# Fitting an antibody Fv to a polyhydroxyalkanoic acid system protein

This site on a Cellvibrionaceae polyhydroxyalkanoic acid system protein posed a mixed chemical problem. Greasy leucine and isoleucine side chains lay among basic residues and polar backbone, so a binder had to bury hydrocarbon without stranding hydrogen-bonding groups. All structures and outcomes here were computed, and none was measured at the bench.

Target: MKEVRVRRQHQLGQQACLEIADKITDGLINRIGGSKSVDGNTIHYKHISGSKGELVATDSALEINVKLGLLVRSLGKTIEQEINEACDKHLG

Starting Fv: VH: EVQLVESGGGLVQPGGSLRLSCAASGYNIRFIIINWVRQAPGKGLEWVGWILQSLGHPTYAADFKRRFTFSLDTSKSTAYLQMNSLRAEDTAVYYCAKLNTEDEDEVSGFDVWGQGTLVTVSS VL: DIQLTQSPSSLSASVGDRVTITCSASQDIGTRLNWYQQKPGKAPKVLIYFASTLESGVPSRFSGSGSGTDFTLTISSLQPEDFATYYCQQLASPIFTFGQGTKVEIK

Here is the predicted structure of the unmutated complex.
């Protein structure tokens, strides 16, 4: 699995969604490292494993796309499950 | 720059255990990828596995995953290789090596190696 | 796991000779193959990344070629410091493997 895509609907609005996306990304950086940059309603994430993530906050959805690095491609289903669980906790 | 120094090698009886250390300087060992490679006398290089602590999932070559365990102590900037149930064929020089990922998001090769530590498994 | 087979296992050569070492992969690995040099009592040193890219400071007499399953390391004019054992390594999967090595000896 080279890529994980998750889309979650919400009724929180873009700004609240972006704050949630930022919290999810900061938690990830604290746990496993990496860096982020914020560009409007999009958060970009990079990790030393070669993995790259985009979290796009809209008025009605959080869209998460992760391109998996070589060392972690076998973890795709596990990562998808963890992303869905993080979304469950923060978006309800 | 990263420097790696292995230690903890020595003589051990078959069935015994030994823990090797790989001390790193110049980088936070939590965020670099450490590989272990061994070389039996007169033989070739054999990859044992890699660890990146921040991923939480070390990867082992199949022959080693039951007997060998990787860990890190970030406060000491040291990676460990715990070897259990040692056999004569485990006699080798053990190296730790850093995987090079600095230039891009790609895995390129082992750019920094320690000098190795000798493990001898003998009665 | 991806197996790498080097050929020959050893060779004898004289200073100034052209030396060719091959590495064959059990499956397509693109260009994700490195070459290492190891001298007795020393740790290996990377020579070539990605089949053909020389590491900084490696003499231009070393070159690598190939893609897919068949790869070659060439030393165009062997020097006294090149007598060593050479290993290929694949990094096309999270399970890395080395070839068995090729020893280059003085004739």
């Amino acid at each position: 699995m080279k890529e994980v895509r998750v889309r979650r609907q919400h009724q929180l609005g873009q700004q609240a969604c972006l704050e949630i996306a930022d919290k999810i990304t900061d938690g990830l950086i604290n746990r496993i490292g990496g860096s982020k940059s914020v560009d409007g309603n999009t958060i970009h994430y990079k990790h030393i494993s070669g993995s790259k993530g985009e979290l796009v906050a809209t008025d009605s959805a959080l869209e998460i796309n992760v391109k998996l690095g070589l060392l972690v491609r076998s973890l795709g289903k596990t990562i998808e499950q963890e992303i869905n669980e993080a979304c469950d906790k923060h978006l309800g | 720059e990263v420097q790696l120094v292995e230690s903890g090698g020595g003589l051990v009886q078959p069935g015994g255990s030994l823990r090797l250390s790989c001390a790193a300087s110049g980088y936070n060992i939590r965020f670099i990828i450490i590989n272990w490679v061994r070389q039996a006398p007169g033989k070739g290089l054999e990859w044992v596995g890699w660890i990146l602590q921040s991923l939480g999932h070390p990867t082992y070559a199949a022959d080693f995953k039951r007997r060998f365990t990787f860990s890190l102590d970030t406060s000491k900037s040291t990676a460990y290789l715990q070897m259990n149930s040692l056999r004569a064929e485990d006699t080798a020089v053990y190296y730790c090596a850093k995987l090079n990922t600095e230039d891009e998001d790609e895995v390129s090769g082992f750019d920094v190696w320690g000098q190795g530590t000798l493990v001898t498994v003998s009665s | 796991d991806i197996q790498l087979t080097q050929s020959p296992s050893s060779l004898s050569a004289s200073v100034g000779d052209r030396v060719t070492i091959t590495c064959s992969a059990s499956q397509d690995i693109g260009t994700r193959l490195n070459w290492y040099q190891q001298k007795p009592g020393k740790a290996p040193k990377v020579l070539i990344y990605f089949a053909s890219t020389l590491e900084s400071g490696v003499p231009s007499r070393f070159s690598g070629s190939g893609s897919g399953t068949d790869f070659t390391l060439t030393i165009s004019s062997l020097q006294p410091e090149d007598f060593a054992t050479y290993y290929c390594q694949q990094l096309a999967s999270p399970i890395f493997t080395f070839g068995q090595g090729t020893k280059v000896e003085i004739k």

HC and LC mark the binder's heavy and light chains, each numbered sequentially; unprefixed residues belong to the target. Initially, CDR-H2 covered I32, I48, V72 and L75, while HC I33, HC W50, HC V107 and LC F96 surrounded L71.

## HC T to S at position 101, E to G at 104, D to E at 105

I'd call this mutant a predicted winner for binding, and it became the incumbent. In CDR-H3, HC G104 formed a backbone-to-backbone hydrogen bond with H47, and HC D103 gained G34, S35 and K46. Losses included the salt bridge from HC D105 to K52. Glycine's flexibility plausibly let the loop meet the target strand, though no edit was isolated.

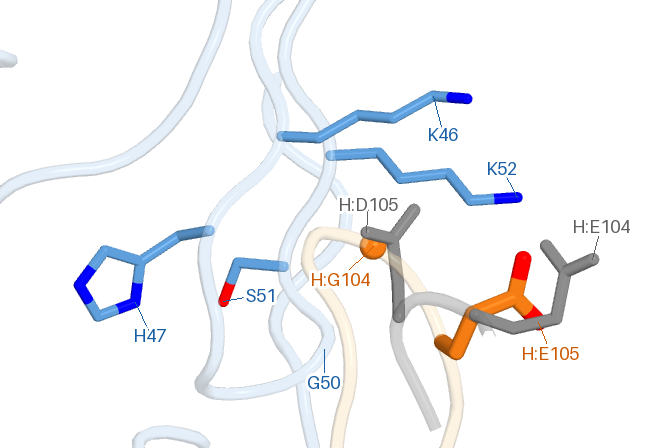
HC E to G at 104 and D to E at 105 near H47 and K52, with the old binder overlaid on the new pose (old side chains gray, new orange, target blue). Only one of the repeated predictions is pictured each time, with dashes for its possible hydrogen bonds; the text counts only contacts that most of the models share.

## HC P to T at position 58, V to P at 107

This pair was worth a look, because it improved predicted binding, and both edits were kept. HC V107 had rested against L71, whereas neither new residue made steady contact. The contacts did not explain the gain.

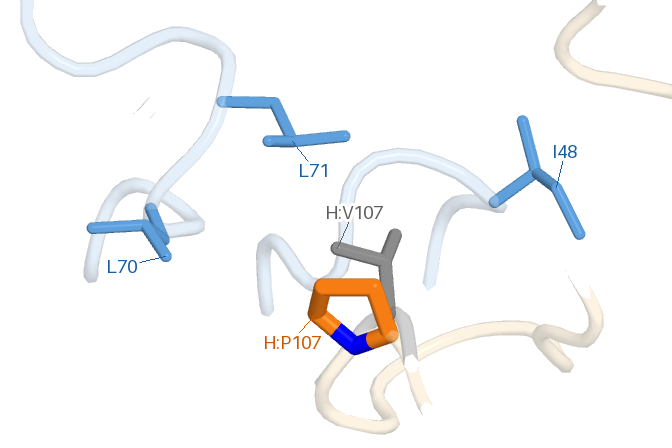
HC V to P at 107, with I48, L70 and L71.

## HC S to R at position 54; LC F to Y at 96

Predicted affinity fell below the incumbent's. HC R54 traded serine's hydrogen bond with H47 for bonds to the N30 and R31 backbone, while HC R30 lost its own to R31. The binder's arginines may have competed. LC Y96 still met L71.

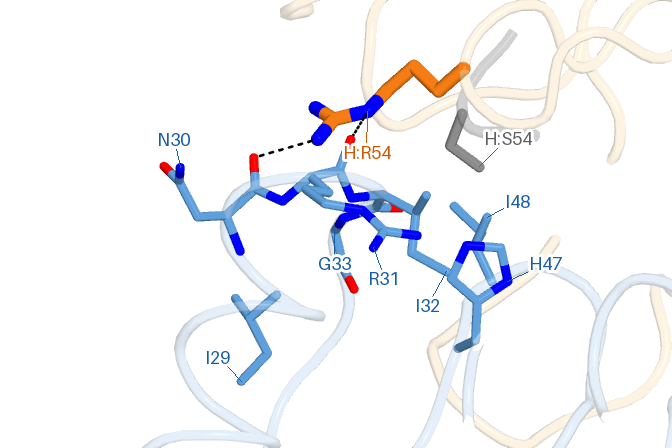
HC S to R at 54, with N30, R31 and H47.

## HC I to L at position 33, G to F at 104

I'd call this mutant a loser for modelled binding. HC L33 remained marginal, but HC F104 lost the H47 bond and HC D103 released G34 and S35. A bulky residue probably disfavored the loop shape that glycine allowed.

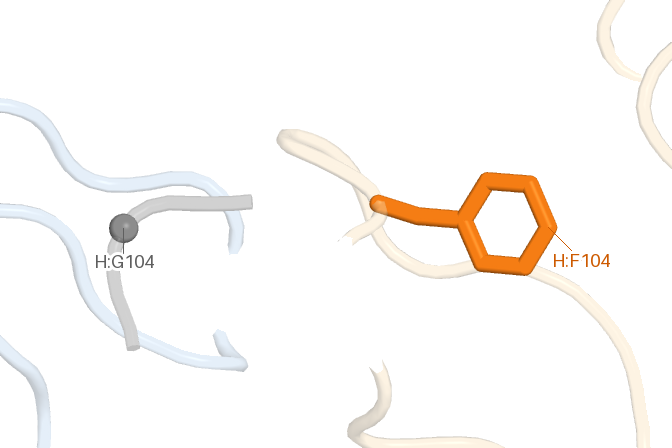
HC G to F at 104, with the old binder overlaid on the new pose.

## HC S to V at position 101, G to E at 104

These edits merited a look, because they impaired predicted binding. HC V101 only grazed I48, where serine had packed. With glutamate restored, the loop's bonds to H47 and S35 vanished, again suggesting a need for glycine.

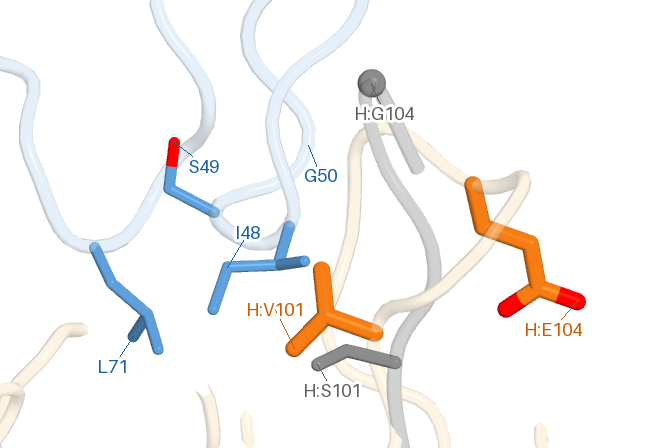
HC S to V at 101 and G to E at 104, overlaid near I48 and G50.

## HC L to I at position 55, H to S at 57, S to R at 101

Against the incumbent, computed affinity was lower. HC I55 kept leucine's partners, HC S57 loosened from L75, and HC R101 added hydrogen bonds to the I48 and S49 backbone. The contacts singled out no cause.

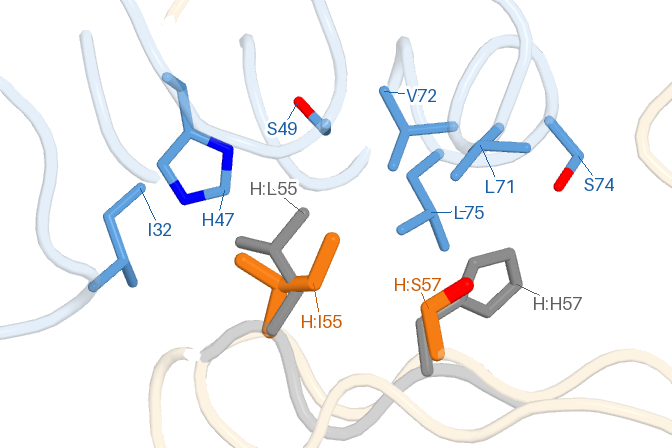
HC L to I at 55 and H to S at 57, with I32, V72 and L75.

## HC E to T at position 102, D to P at 103

I'd call this pair neutral for predicted binding, and the incumbent stayed. HC T102 remained peripheral. HC P103 lay against K46, H47 and I48 without aspartate's hydrogen bonds to S35 and I48, suggesting those bonds were replaceable.

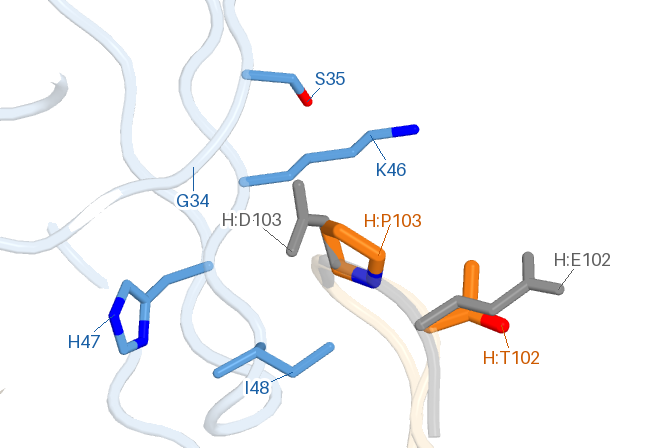
HC E to T at 102 and D to P at 103, with S35, K46 and H47.

## HC H to V at position 57; LC L to T at 91

This mutant deserved a look, because it improved modelled binding, and it became the incumbent. HC V57 touched L75 more lightly than histidine had, and LC T91, like leucine, only brushed L70. HC P107 gained packing against L70, so the benefit may have been indirect.

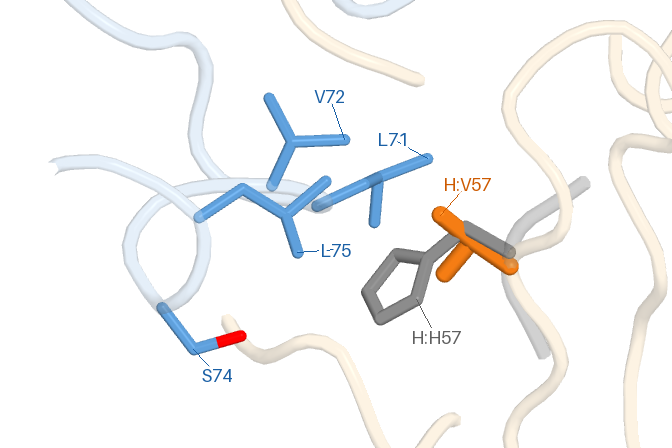
HC H to V at 57, with L71 and L75.

## HC L to I at position 52; LC F to I at 96

Predicted affinity was far below the incumbent's. HC I52 gave up leucine's hold on I48, LC I96 lost the ring's contact with L71, and HC P107 left L70. Both replacements were hydrophobic, so shape and reach apparently mattered.

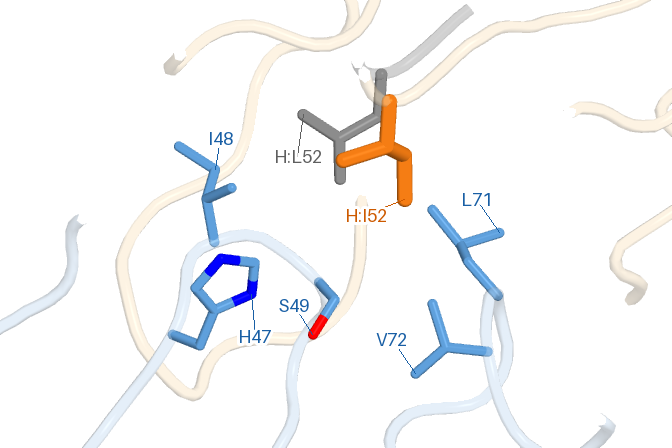
HC L to I at 52, with I48, L71 and V72.

## HC L to S at position 52, S to L at 101, E to I at 102

I'd call this mutant a heavy loser for predicted binding. HC L52 and HC S101 had both pressed against I48. No reliable pose emerged, so the new contacts could not be interpreted.

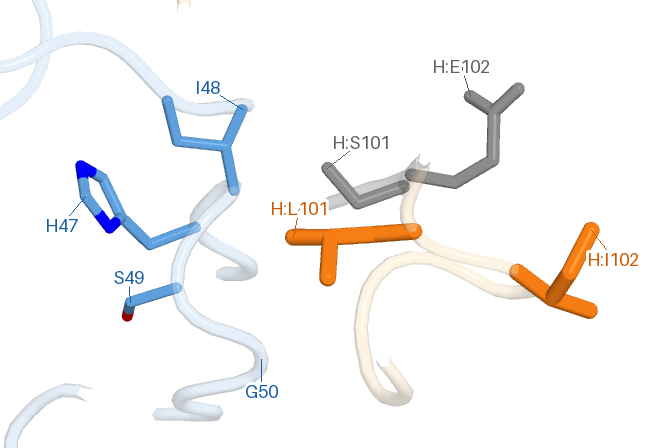
HC S to L at 101 and E to I at 102, with H47 and I48.

## HC W to Y at position 50; LC A to P at 92

This pair was worth a look, because it weakened computed binding. HC Y50 kept tryptophan's contact with L71 and added a bond to its backbone, and LC P92 also reached L71. However, LC F96 lost L71 and HC P107 lost L70, perhaps outweighing those gains.

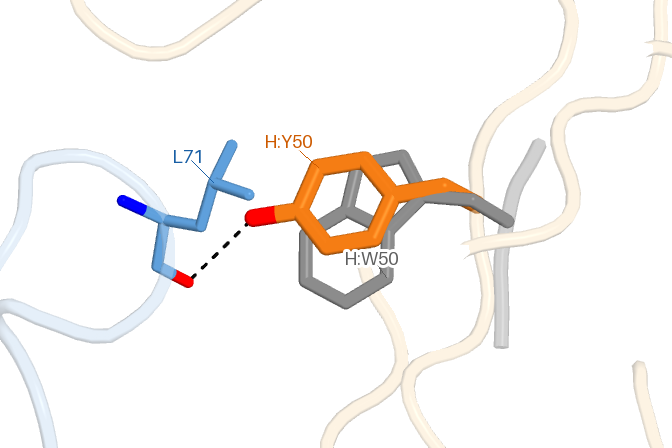
HC W to Y at 50, with L71.

## HC W to Y at position 50, D to S at 103; LC P to F at 94

Modelled affinity dropped far below the incumbent's. HC Y50 again bonded to L71, but HC S103 lacked aspartate's hydrogen bonds, LC F94 scarcely met proline's partner L70, and HC P107 lost L71. Poorer coverage of both leucines may have contributed.

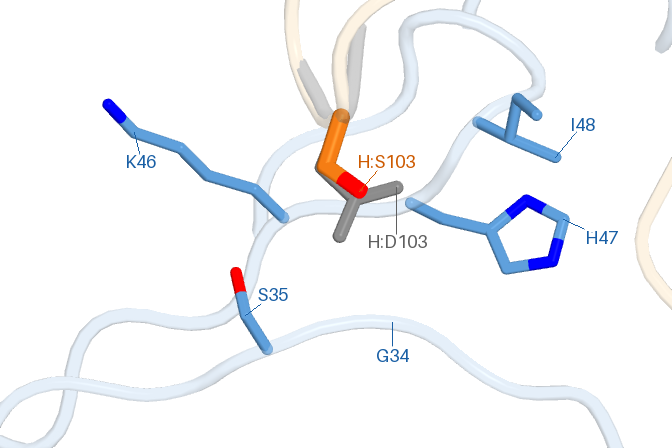
HC D to S at 103, with S35, K46 and H47.

## HC S to G at position 101, G to P at 104

I'd call this mutant a predicted loser for binding. HC G101 only skimmed I48. HC P104, rigid and lacking an amide hydrogen, met K46 but lost the H47 bond, and HC D103 left S35. A salt bridge from HC E105 to K52 evidently did not compensate.

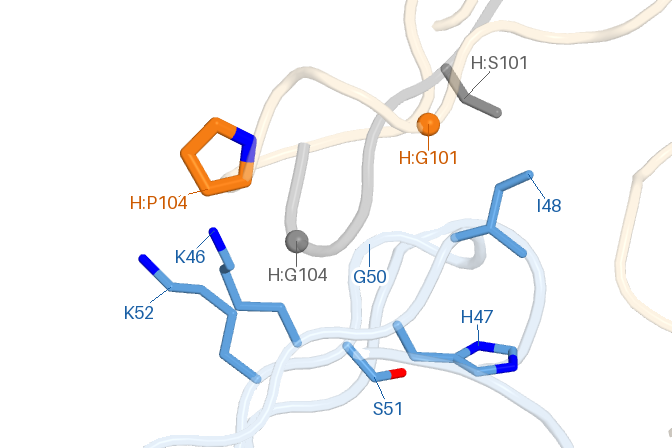
HC S to G at 101 and G to P at 104, overlaid near K46, H47 and I48.

## HC F to Y at position 31, S to K at 101

These edits merited a look, because they impaired modelled binding. In CDR-H1, HC Y31 retained I32 and G33, while HC K101 kept I48 and added a bond to its backbone. The contacts left the decline unexplained.

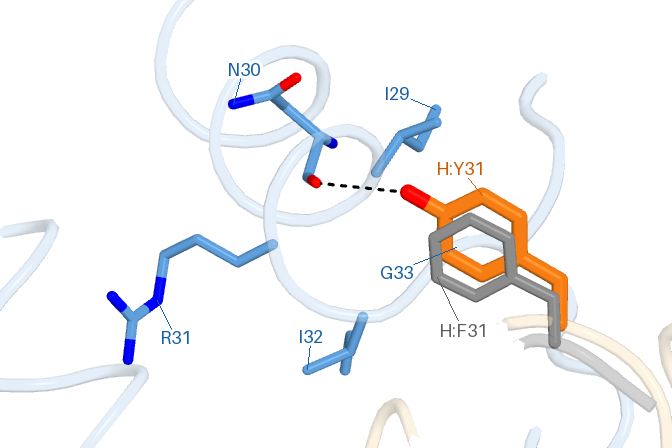
HC F to Y at 31, with I32 and G33.

## HC F to L at position 31, L to K at 55

Expected affinity was lower than the incumbent's. HC L31 slackened against I32 and G33, and HC K55 lost leucine's packing on I32 and H47. A charged side chain probably suited this largely nonpolar patch poorly.

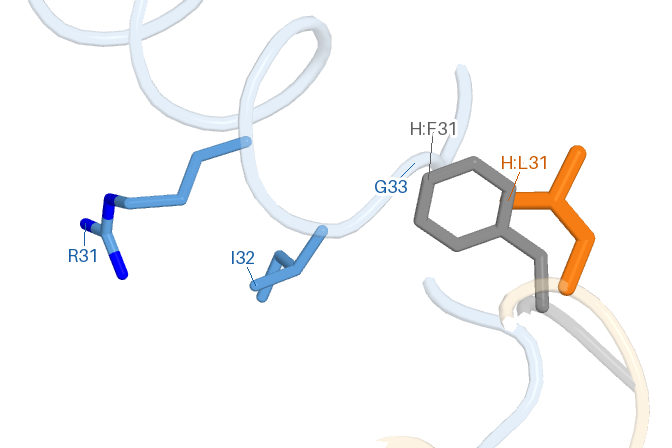
HC F to L at 31, with R31, I32 and G33.

## HC N to R at position 100; LC R to Y at 32

I'd call this pair a winner for predicted binding, and both edits were kept. In CDR-L1, LC Y32 settled against L70, where arginine had made no steady contact. HC E106 gained G69 and L70, including a bond to the latter's backbone, while HC P107 left L70. An aromatic ring plausibly suited that leucine, though HC R100, as detached from the target as asparagine had been, may have helped indirectly.

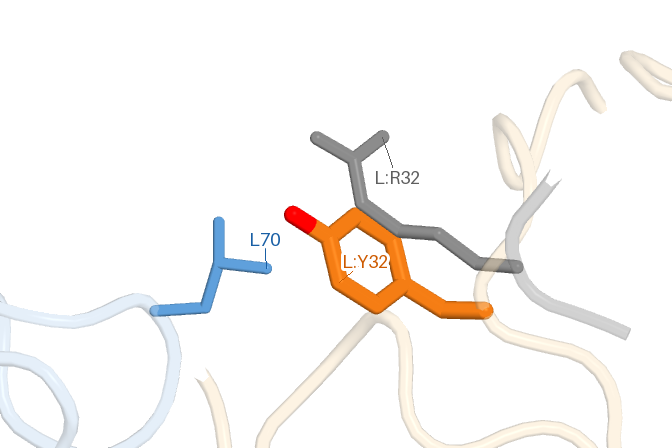
LC R to Y at 32, with L70.

## HC F to L at position 31, D to Y at 103, P to Q at 107

This mutant deserved a look, because it reduced predicted binding. HC L31 lost R31 and G33, and HC Y103 packed broadly but lacked the S35 hydrogen bonds. HC Q107 exchanged L71 packing for a bond to the I48 backbone. Any of these could have contributed.

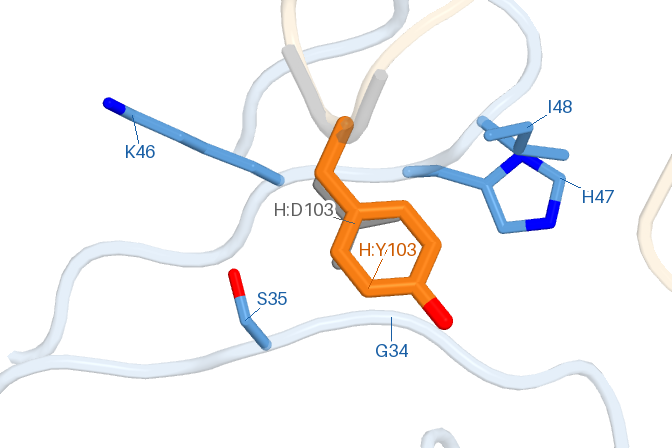
HC D to Y at 103, with S35, K46 and I48.

## The resulting Fv

The best design was the incumbent that added HC R100 and LC Y32 to the earlier HC V57, HC T58, HC S101, HC G104, HC E105, HC P107 and LC T91. Its predicted binding was far better than the starting Fv's, and its interface was confidently modelled.

Final Fv: VH: EVQLVESGGGLVQPGGSLRLSCAASGYNIRFIIINWVRQAPGKGLEWVGWILQSLGVTTYAADFKRRFTFSLDTSKSTAYLQMNSLRAEDTAVYYCAKLRSEDGEEPSGFDVWGQGTLVTVSS VL: DIQLTQSPSSLSASVGDRVTITCSASQDIGTYLNWYQQKPGKAPKVLIYFASTLESGVPSRFSGSGSGTDFTLTISSLQPEDFATYYCQQTASPIFTFGQGTKVEIK

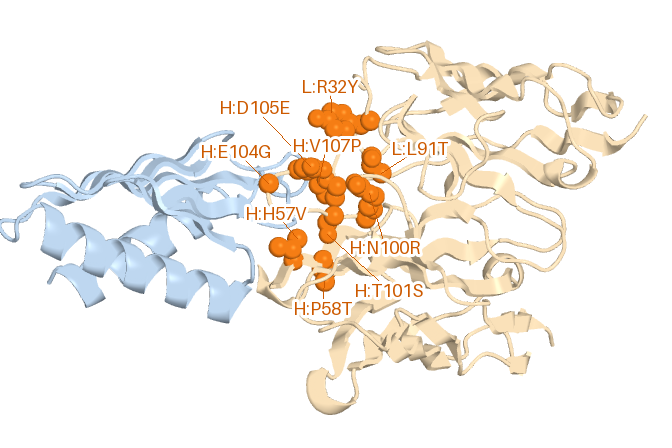
The final complex, with the target pale blue, the binder pale orange and changed side chains as orange spheres.

## What this target wanted

The predictions favored closely fitted nonpolar cover: aromatic HC W50 and LC F96 with the prolines HC P107 and LC P94 around L71, LC Y32 on L70, HC L52 on I48, and HC F31 and HC L55 on I32. In CDR-H3, they favored small HC S101 beside I48, flexible HC G104 pairing with the H47 backbone, and HC E106 bonding to the L70 backbone. HC D103 bonded to S35, although a mutant with proline there fared similarly.

Because edits came in groups, the cautions remained inferences. The predictions argued against replacing glycine at HC 104, enlarging HC 101, putting a charge at HC 55, or reshaping the residues around I48 and L71. Extra hydrogen bonds to target backbone repeatedly accompanied weaker predicted binding, and appeared to be no substitute for well-fitted packing.